# Side-chain swaps in a nanobody against a phage head closure protein

Target, the phage head closure protein from Phaeobacter: MAGRLDRRIDIVKPRMVPVGLGEFKEDGFVEVATRWAKYTPVSDAEKLRAAAVEQKTDARFVIRYSRALALLGEDHKIRFDGSIWSISGVKELGRRRWLEFTGHRTGRPEV

Starting nanobody, numbered sequentially along the chain: EVKLVESGGGLVQPGGSLRLSCAASGRTSNIIQIGWYRQTPGKQRDLVAGINIIDKIDYGDSVKGRFTISRDNTKNTVYLQMNSLKPEDTAVYYCAALAEDDYTGEETEYWGQGTQVTVSS

Predicted structure:
């Protein structure tokens, strides 16, 4: 990766609190990790192509490879730039050199 | 830059229980995996239990069903609940952590000093 990792991102998951009877509700987010990342917005053409197949894609985030973060579950999100981002893809770049997240902004507040 | 301190070891009869604690301090936000290894004299250290930052847990085969790893992120502390202890569980138990630099991804291993667990009739 030729560019600098000059942005901070947080990997988060919903905080689940009990409300009785074995039920839970979301109450903000718990930080799982924080990393330096390269943030790259996707082009308008790419956004249109993704929308044609009912997918949202706003940006890519690249961090140095992490064996743990390569295994994120569906409930993990990125907190960045005042927003919570849904992750639609995780891709290893090179042989254990980089990890790329593809995602889109949600309407959810960062909190 | 990470310091690990174990506690809770001791002497216990077969069938008994112990709870080990590992307190982590320093740059704990870089820890991606933490857990327990054990060693008897003249042998290699064996994995007992590990937990990573996405809460994936791994147990050694000989302790599955008897030992439970857990963590308290508010205290940066990892616990090992050891039930149904056997003489074969006698060992020095080490807390170990794997850290990743948040910019370079460089991995570093940290080890505690160990705590003796002795199971004897």
């Amino acid at each position: 990766m030729a560019g600098r990792l000059d942005r901070r991102i947080d990997i988060v998951k919903p905080r689940m609190v009990p409300v009785g009877l074995g039920e839970f509700k979301e109450d903000g987010f718990v930080e799982v990790a924080t990393r330096w990342a390269k943030y790259t917005p996707v082009s308008d053409a790419e956004k249109l192509r993704a929308a044609a197949v009912e997918q949202k894609t706003d940006a890519r985030f690249v961090i140095r490879y992490s064996r743990a973060l390569a295994l994120l579950g569906e409930d993990h999100k990125i907190r960045f730039d005042g927003s919570i981002w849904s992750i639609s893809g995780v891709k290893e770049l090179g042989r254990r050199r980089w990890l790329e997240f593809t995602g889109h902004r949600t309407g959810r507040p960062e909190v | 830059e990470v310091k690990l301190v174990e506690s809770g070891g001791g002497l216990v009869q077969p069938g008994g229980s112990l709870r080990l604690s590992c307190a982590a301090s320093g740059r704990t936000s870089n820890i991606i995996q933490i857990g327990w290894y054990r060693q008897t004299p003249g042998k290699q250290r064996d994995l007992v239990a590990g937990i990573n930052i996405i809460d994936k847990i791994d147990y050694g085969d000989s302790v599955k069903g008897r030992f439970t790893i857990s963590r308290d992120n508010t205290k940066n502390t990892v616990y090992l609940q050891m039930n149904s202890l056997k003489p074969e569980d006698t060992a020095v138990y080490y807390c170990a952590a794997l850290a990743e630099d948040d910019y370079t991804g460089e991995e570093t291993e940290y080890w505690g000093q160990g705590t003796q667990v002795t199971v004897s009739s």

Every structure and binding outcome here came from computational prediction, and none was measured.

## 1. L98F

Binder L98, in CDR3, lay against target R67 and was swapped for phenylalanine. The swap was predicted to help binding, and this candidate became the baseline.

F98 only grazed target R67, but binder Q33 gained a hydrogen bond to that arginine. The benefit may therefore have been indirect, with the ring changing how neighbouring side chains settled.

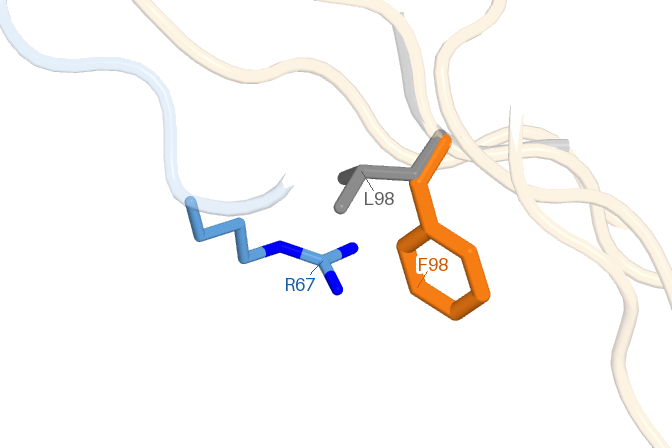
L98F beside target R67, with the old side chain in gray, the new one in orange and the target in blue. Each close-up shows one of several predicted models, with close polar atoms joined by dashes; a bond that most other predictions lack is treated as absent in the text.

## 2. I53L

Binder I53, in CDR2, rested on target V32, A68 and L69 before its swap to leucine. The predicted affinity of the I53L variant, set against the baseline, came out about even, and I53 stayed.

L53 kept only the contact with target A68. Moving the side chain's branch point cost little, which suggested that the contacts with target V32 and L69 were not decisive.

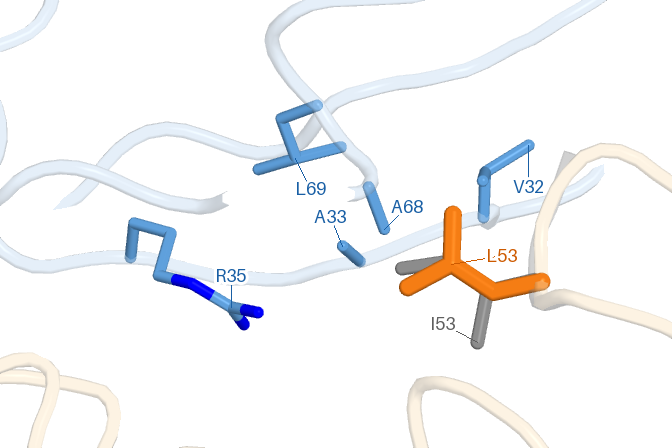
I53L with target V32, A33, R35, A68 and L69.

## 3. D102L

Binder D102, in CDR3, formed a salt bridge with target R8, leaned on target R35 and shared a backbone-to-backbone hydrogen bond with target W36. With leucine in its place, the binder lost a great deal of predicted affinity, and the swap was dropped.

The candidate could not be placed on the target with confidence. Leucine has roughly aspartate's shape but no charge, so it probably made a poor partner for the target's arginines.

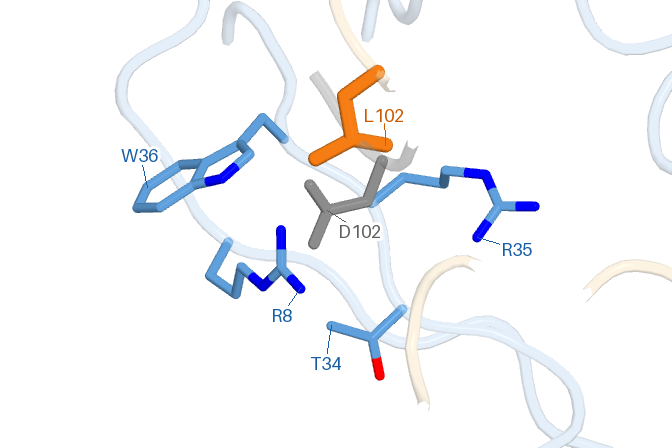
D102L with target R8, T34, R35 and W36.

## 4. I54Q

In the baseline, binder I54 of CDR2 nestled against target L71, L72 and H76. It was swapped for glutamine. Modelled binding was greatly diminished, and the baseline stood.

No reliable bound arrangement emerged. A longer, flexible side chain ending in a polar amide was probably ill suited to this largely nonpolar patch.

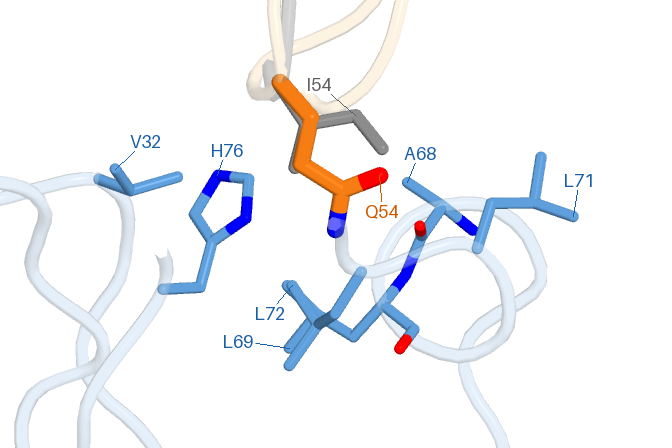
I54Q laid onto the baseline's pose, with target residues including L71, L72 and H76.

## 5. F98E

Binder F98, which only brushed target R67, was swapped for glutamate. This was predicted to hurt binding, so F98 was kept.

E98 formed a salt bridge with target R67, so the contacts alone did not explain the loss. Possibly the bridge failed to repay the cost of taking a charge out of water, especially with binder E107 already paired to the same arginine.

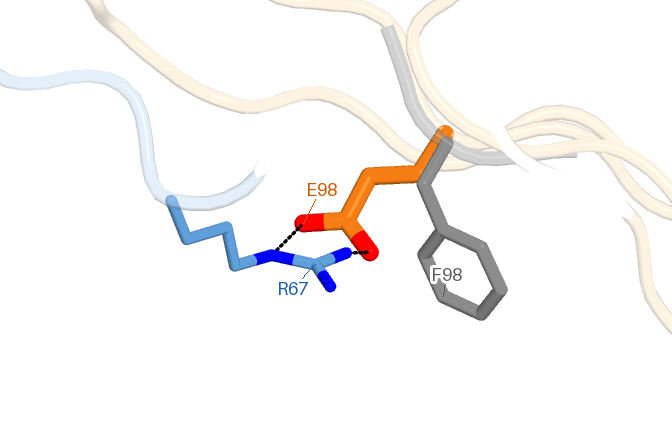
F98E with target R67.

## 6. Q33A

Binder Q33, in CDR1, hydrogen-bonded to target R67 and was cut back to alanine. The computed affinity of Q33A came out behind the baseline, and the swap was set aside.

A33 made no lasting contact with the target, and neighbouring binder I32 came away from target A68. The glutamine seemed both to engage the arginine and to help hold CDR1 against the surface.

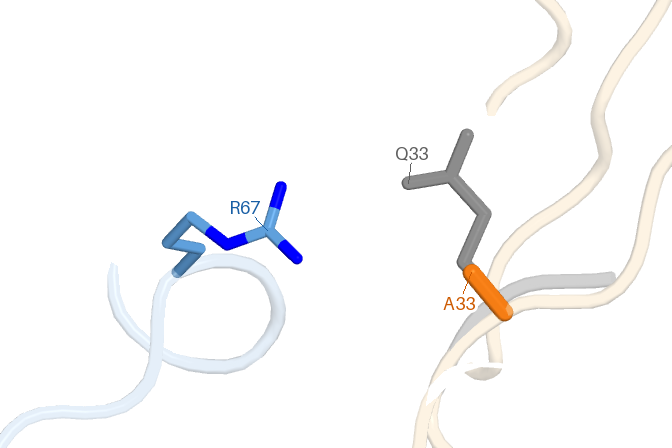
Q33A with target R67.

## 7. D102E

Binder D102, the partner of target R8, R35 and W36, was lengthened by one methylene to glutamate. The D102E variant lost predicted affinity and was not carried forward.

E102 kept the salt bridge with target R8 and lay against target W36, but without the backbone hydrogen bond or the contact with target R35. Binder Y103 gained a hydrogen bond to target W36 while leaving target L5. Binder E100 lost its bond to the backbone of target R67, and binder I53 left target V32. The extra length apparently preserved the charge pair at the price of shifting the wider interface.

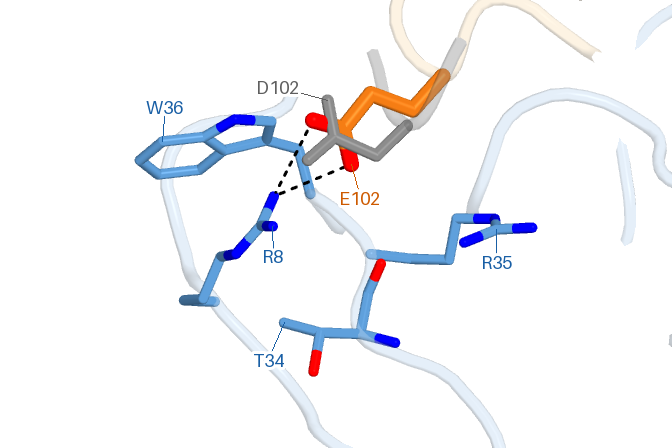
D102E with target R8, T34, R35 and W36.

## 8. I54K

Lysine replaced binder I54, which had sat against target L71, L72 and H76. Predicted binding was sharply diminished, and the baseline was unchanged.

As with glutamine, the modelling gave no trustworthy placement. A long, charged side chain would likely be costly to bury beside the target's leucines.

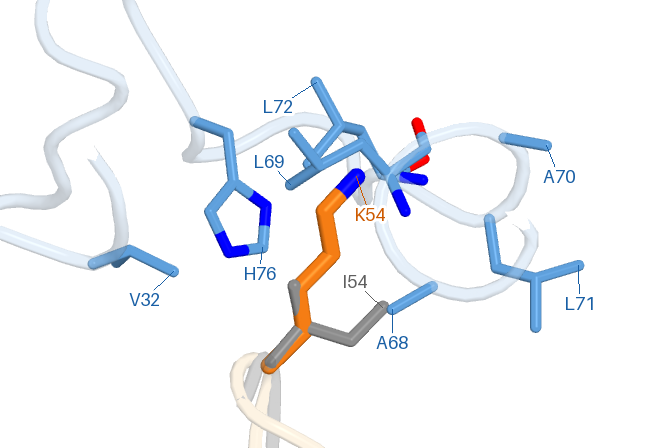
I54K laid onto the baseline's pose, with target residues including L71, L72 and H76.

## 9. Y103S

Binder Y103, in CDR3, pressed against target L5 and W36 and was swapped for serine. The swap was predicted to hurt binding severely and was discarded.

S103 made only glancing contact with target L5, W36 and R64. Next door, binder D102 lost its contact with target R35 and its backbone bond to target W36. The tyrosine probably supplied a broad packing surface while also steadying this stretch of the loop.

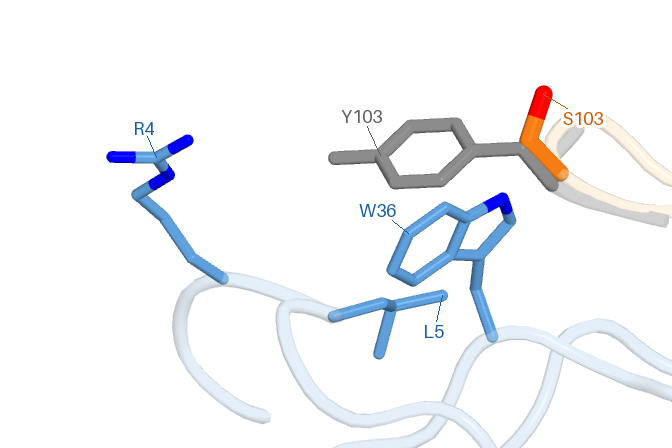
Y103S with target R4, L5 and W36.

## 10. Y103F

This candidate removed only the hydroxyl of binder Y103, leaving the ring that met target L5 and W36. Its predicted affinity came out behind the baseline, though by less than with serine, and Y103 stayed.

F103 still lay against target L5 and W36, but the backbone bond between binder D102 and target W36 disappeared again. The ring thus seemed to provide only part of tyrosine's value. The hydroxyl had no evident target partner in the baseline, so its role may have been to support the loop's shape.

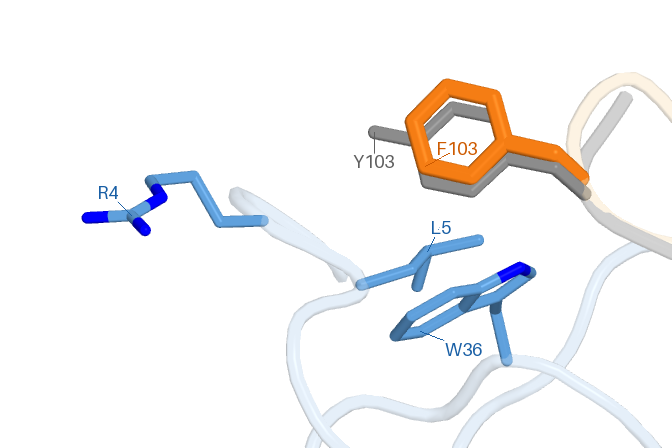
Y103F with target R4, L5 and W36.

## 11. E107Y

Binder E107, in CDR3, formed a salt bridge with target R67 and was swapped for tyrosine. The variant lost affinity in the prediction, so E107 was retained.

Y107 found no stable target contact. Binder I32 also separated from target R67 and A68, and binder Q33 lost its hydrogen bond to target R67. The glutamate may have held that arginine where CDR1 could reach it.

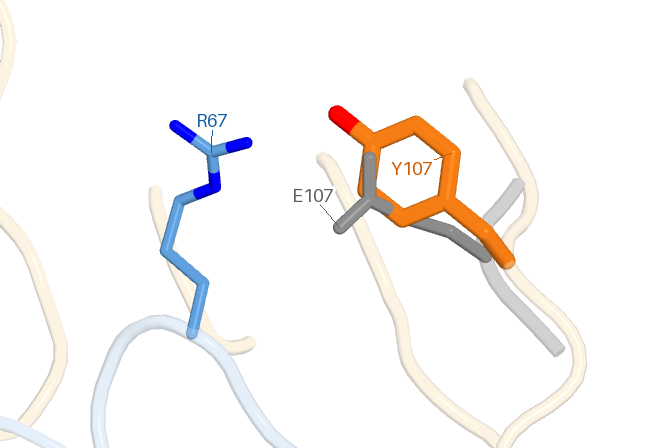
E107Y with target R67.

## 12. I54T

Binder I54, in contact with target L71, L72 and H76, was swapped for threonine. Modelled binding was roughly preserved, and the baseline stayed as it was.

T54 rested on target H76 alone. Threonine is polar, yet it fared far better than glutamine or lysine. Like isoleucine it branches at the beta carbon, which suggested that a compact, branched shape mattered here.

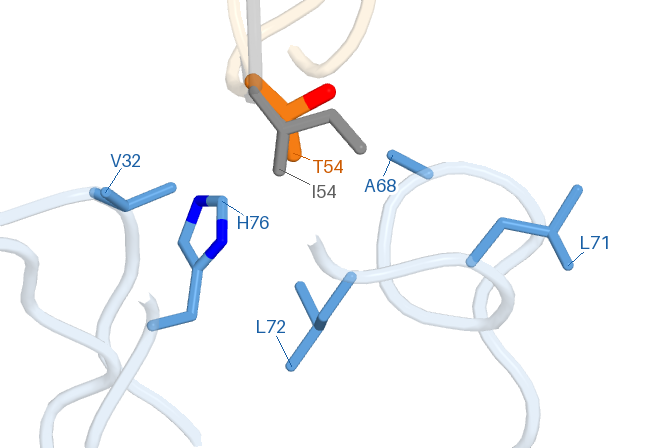
I54T with target V32, A68, L71, L72 and H76.

## 13. E100Q

Binder E100, in CDR3, formed a salt bridge with target R35, lay against and hydrogen-bonded to target S66, and bonded to the backbone of target R67. Its swap to glutamine was predicted to hurt binding badly and was rejected.

The candidate had no dependable bound position. Glutamine keeps glutamate's size but loses the charge and turns one hydrogen-bond acceptor into a donor, so the site likely depended on the carboxylate itself.

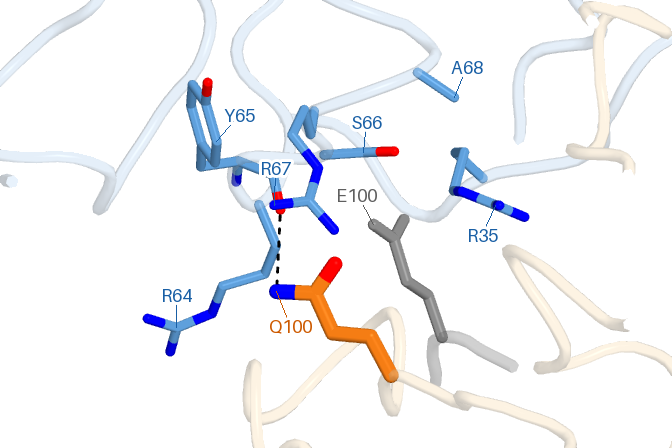
E100Q with target R35, R64, Y65, S66, R67 and A68.

## 14. N52G

Binder N52, in CDR2, only skimmed target L71 and was swapped for glycine. The computed affinity came out far behind the baseline, and N52 was kept.

G52 had no persistent target contact, and binder I54 lost touch with target L72. These small changes did not account for so large a drop. The asparagine may have supported the shape of CDR2, which a flexible glycine would loosen.

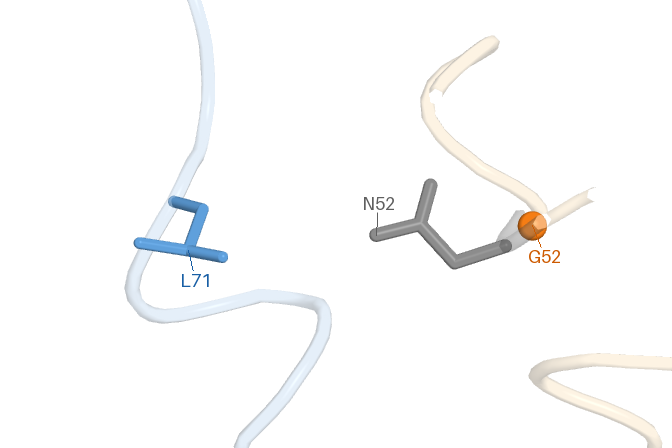
N52G with target L71.

## 15. I54V

Binder I54, seated on target L71, L72 and H76, was shortened by one carbon to valine. The I54V variant gained predicted affinity and became the baseline, with F98 carried along.

V54 touched the same target residues, so the contacts did not explain the gain. Valine perhaps fitted more easily than isoleucine while keeping beta branching and the fully nonpolar surface that threonine lacked.

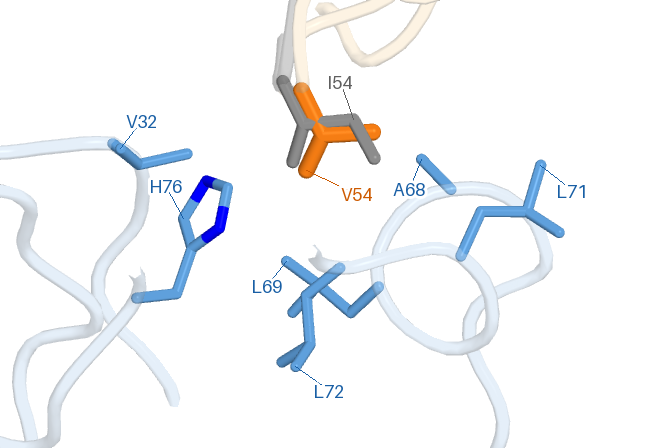
I54V with target V32, A68, L69, L71, L72 and H76.

## 16. D102N

Binder D102, still engaging target R8, R35 and W36, was swapped for its neutral counterpart, asparagine. Predicted binding was greatly diminished, and the swap was not kept.

N102 hydrogen-bonded to target R35, but the salt bridge to target R8 and the backbone bond to target W36 were gone. Binder T104 also lost its backbone hydrogen bond with target R64. Similar size and polarity apparently could not stand in for the negative charge.

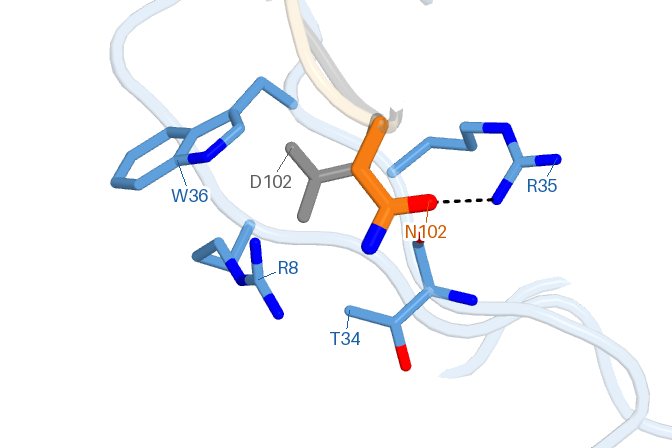
D102N with target R8, T34, R35 and W36.

## 17. Q33E

Binder Q33, hydrogen-bonded to target R67, was swapped for glutamate. This made little difference to predicted binding, so the baseline kept Q33.

E33 formed a salt bridge with target R67, while binder E107 stopped packing against that arginine. The acids may have competed for one partner, cancelling any gain. Taken with the alanine result, this suggested that position 33 needed polar reach more than charge.

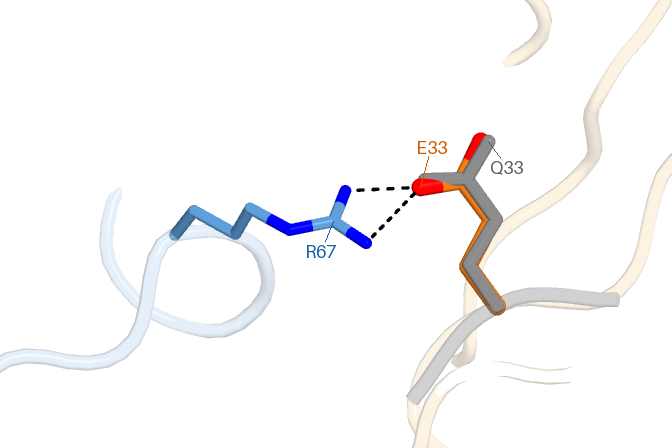
Q33E with target R67.

## 18. D102G

Glycine replaced binder D102, removing the side chain from the residue that engaged target R8, R35 and W36. The predicted affinity came out far behind the baseline, and D102 stayed.

G102 only lightly touched target L5, R35, W36 and R64, with neither the salt bridge nor the backbone bond. Loss of charge and a looser loop probably both contributed. Among the replacements at this position, only the acidic glutamate had avoided a large loss.

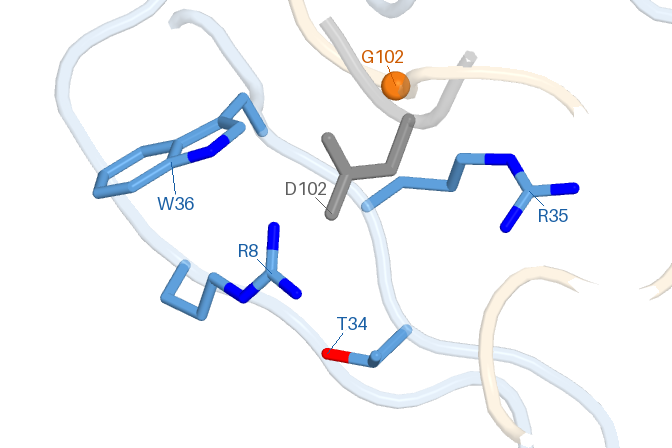
D102G with target R8, T34, R35 and W36.

## The final design and what the target favored

The best design overall carried L98F and I54V. It was predicted to bind better than the start, with moderate confidence in the modelled interface.

Final nanobody: EVKLVESGGGLVQPGGSLRLSCAASGRTSNIIQIGWYRQTPGKQRDLVAGINIVDKIDYGDSVKGRFTISRDNTKNTVYLQMNSLKPEDTAVYYCAAFAEDDYTGEETEYWGQGTQVTVSS

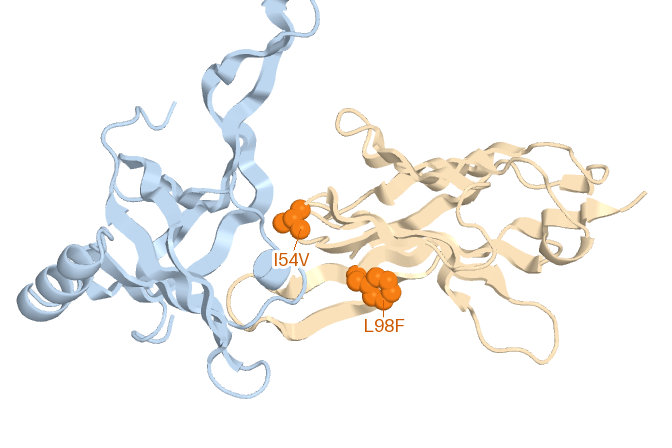
The whole final complex, with the target in pale blue, the binder in pale orange and the L98F and I54V side chains as orange spheres.

The predictions favored an acidic CDR3 fitted closely to the target's arginines: binder E100 facing target R35 and S66, binder D102 facing target R8, and binder E107 facing target R67. At binder position 102, length mattered as well as charge. Beside it, tyrosine was preferred at 103, covering target L5 and W36. Around target R67, the predictions also favored glutamine or glutamate at binder position 33 and phenylalanine at 98.

In CDR2, they favored a compact, beta-branched residue at 54 against target L71, L72 and H76, with valine the best of those tried. Binder position 53 accepted isoleucine or leucine, while binder N52 was worth keeping despite its slight contact.

The predictions argued against neutralizing those CDR3 acids, trimming binder Q33 or Y103, and placing glycine at 52 or a long polar side chain at 54. They also gave no reward for adding further acids around target R67, even when a new salt bridge formed.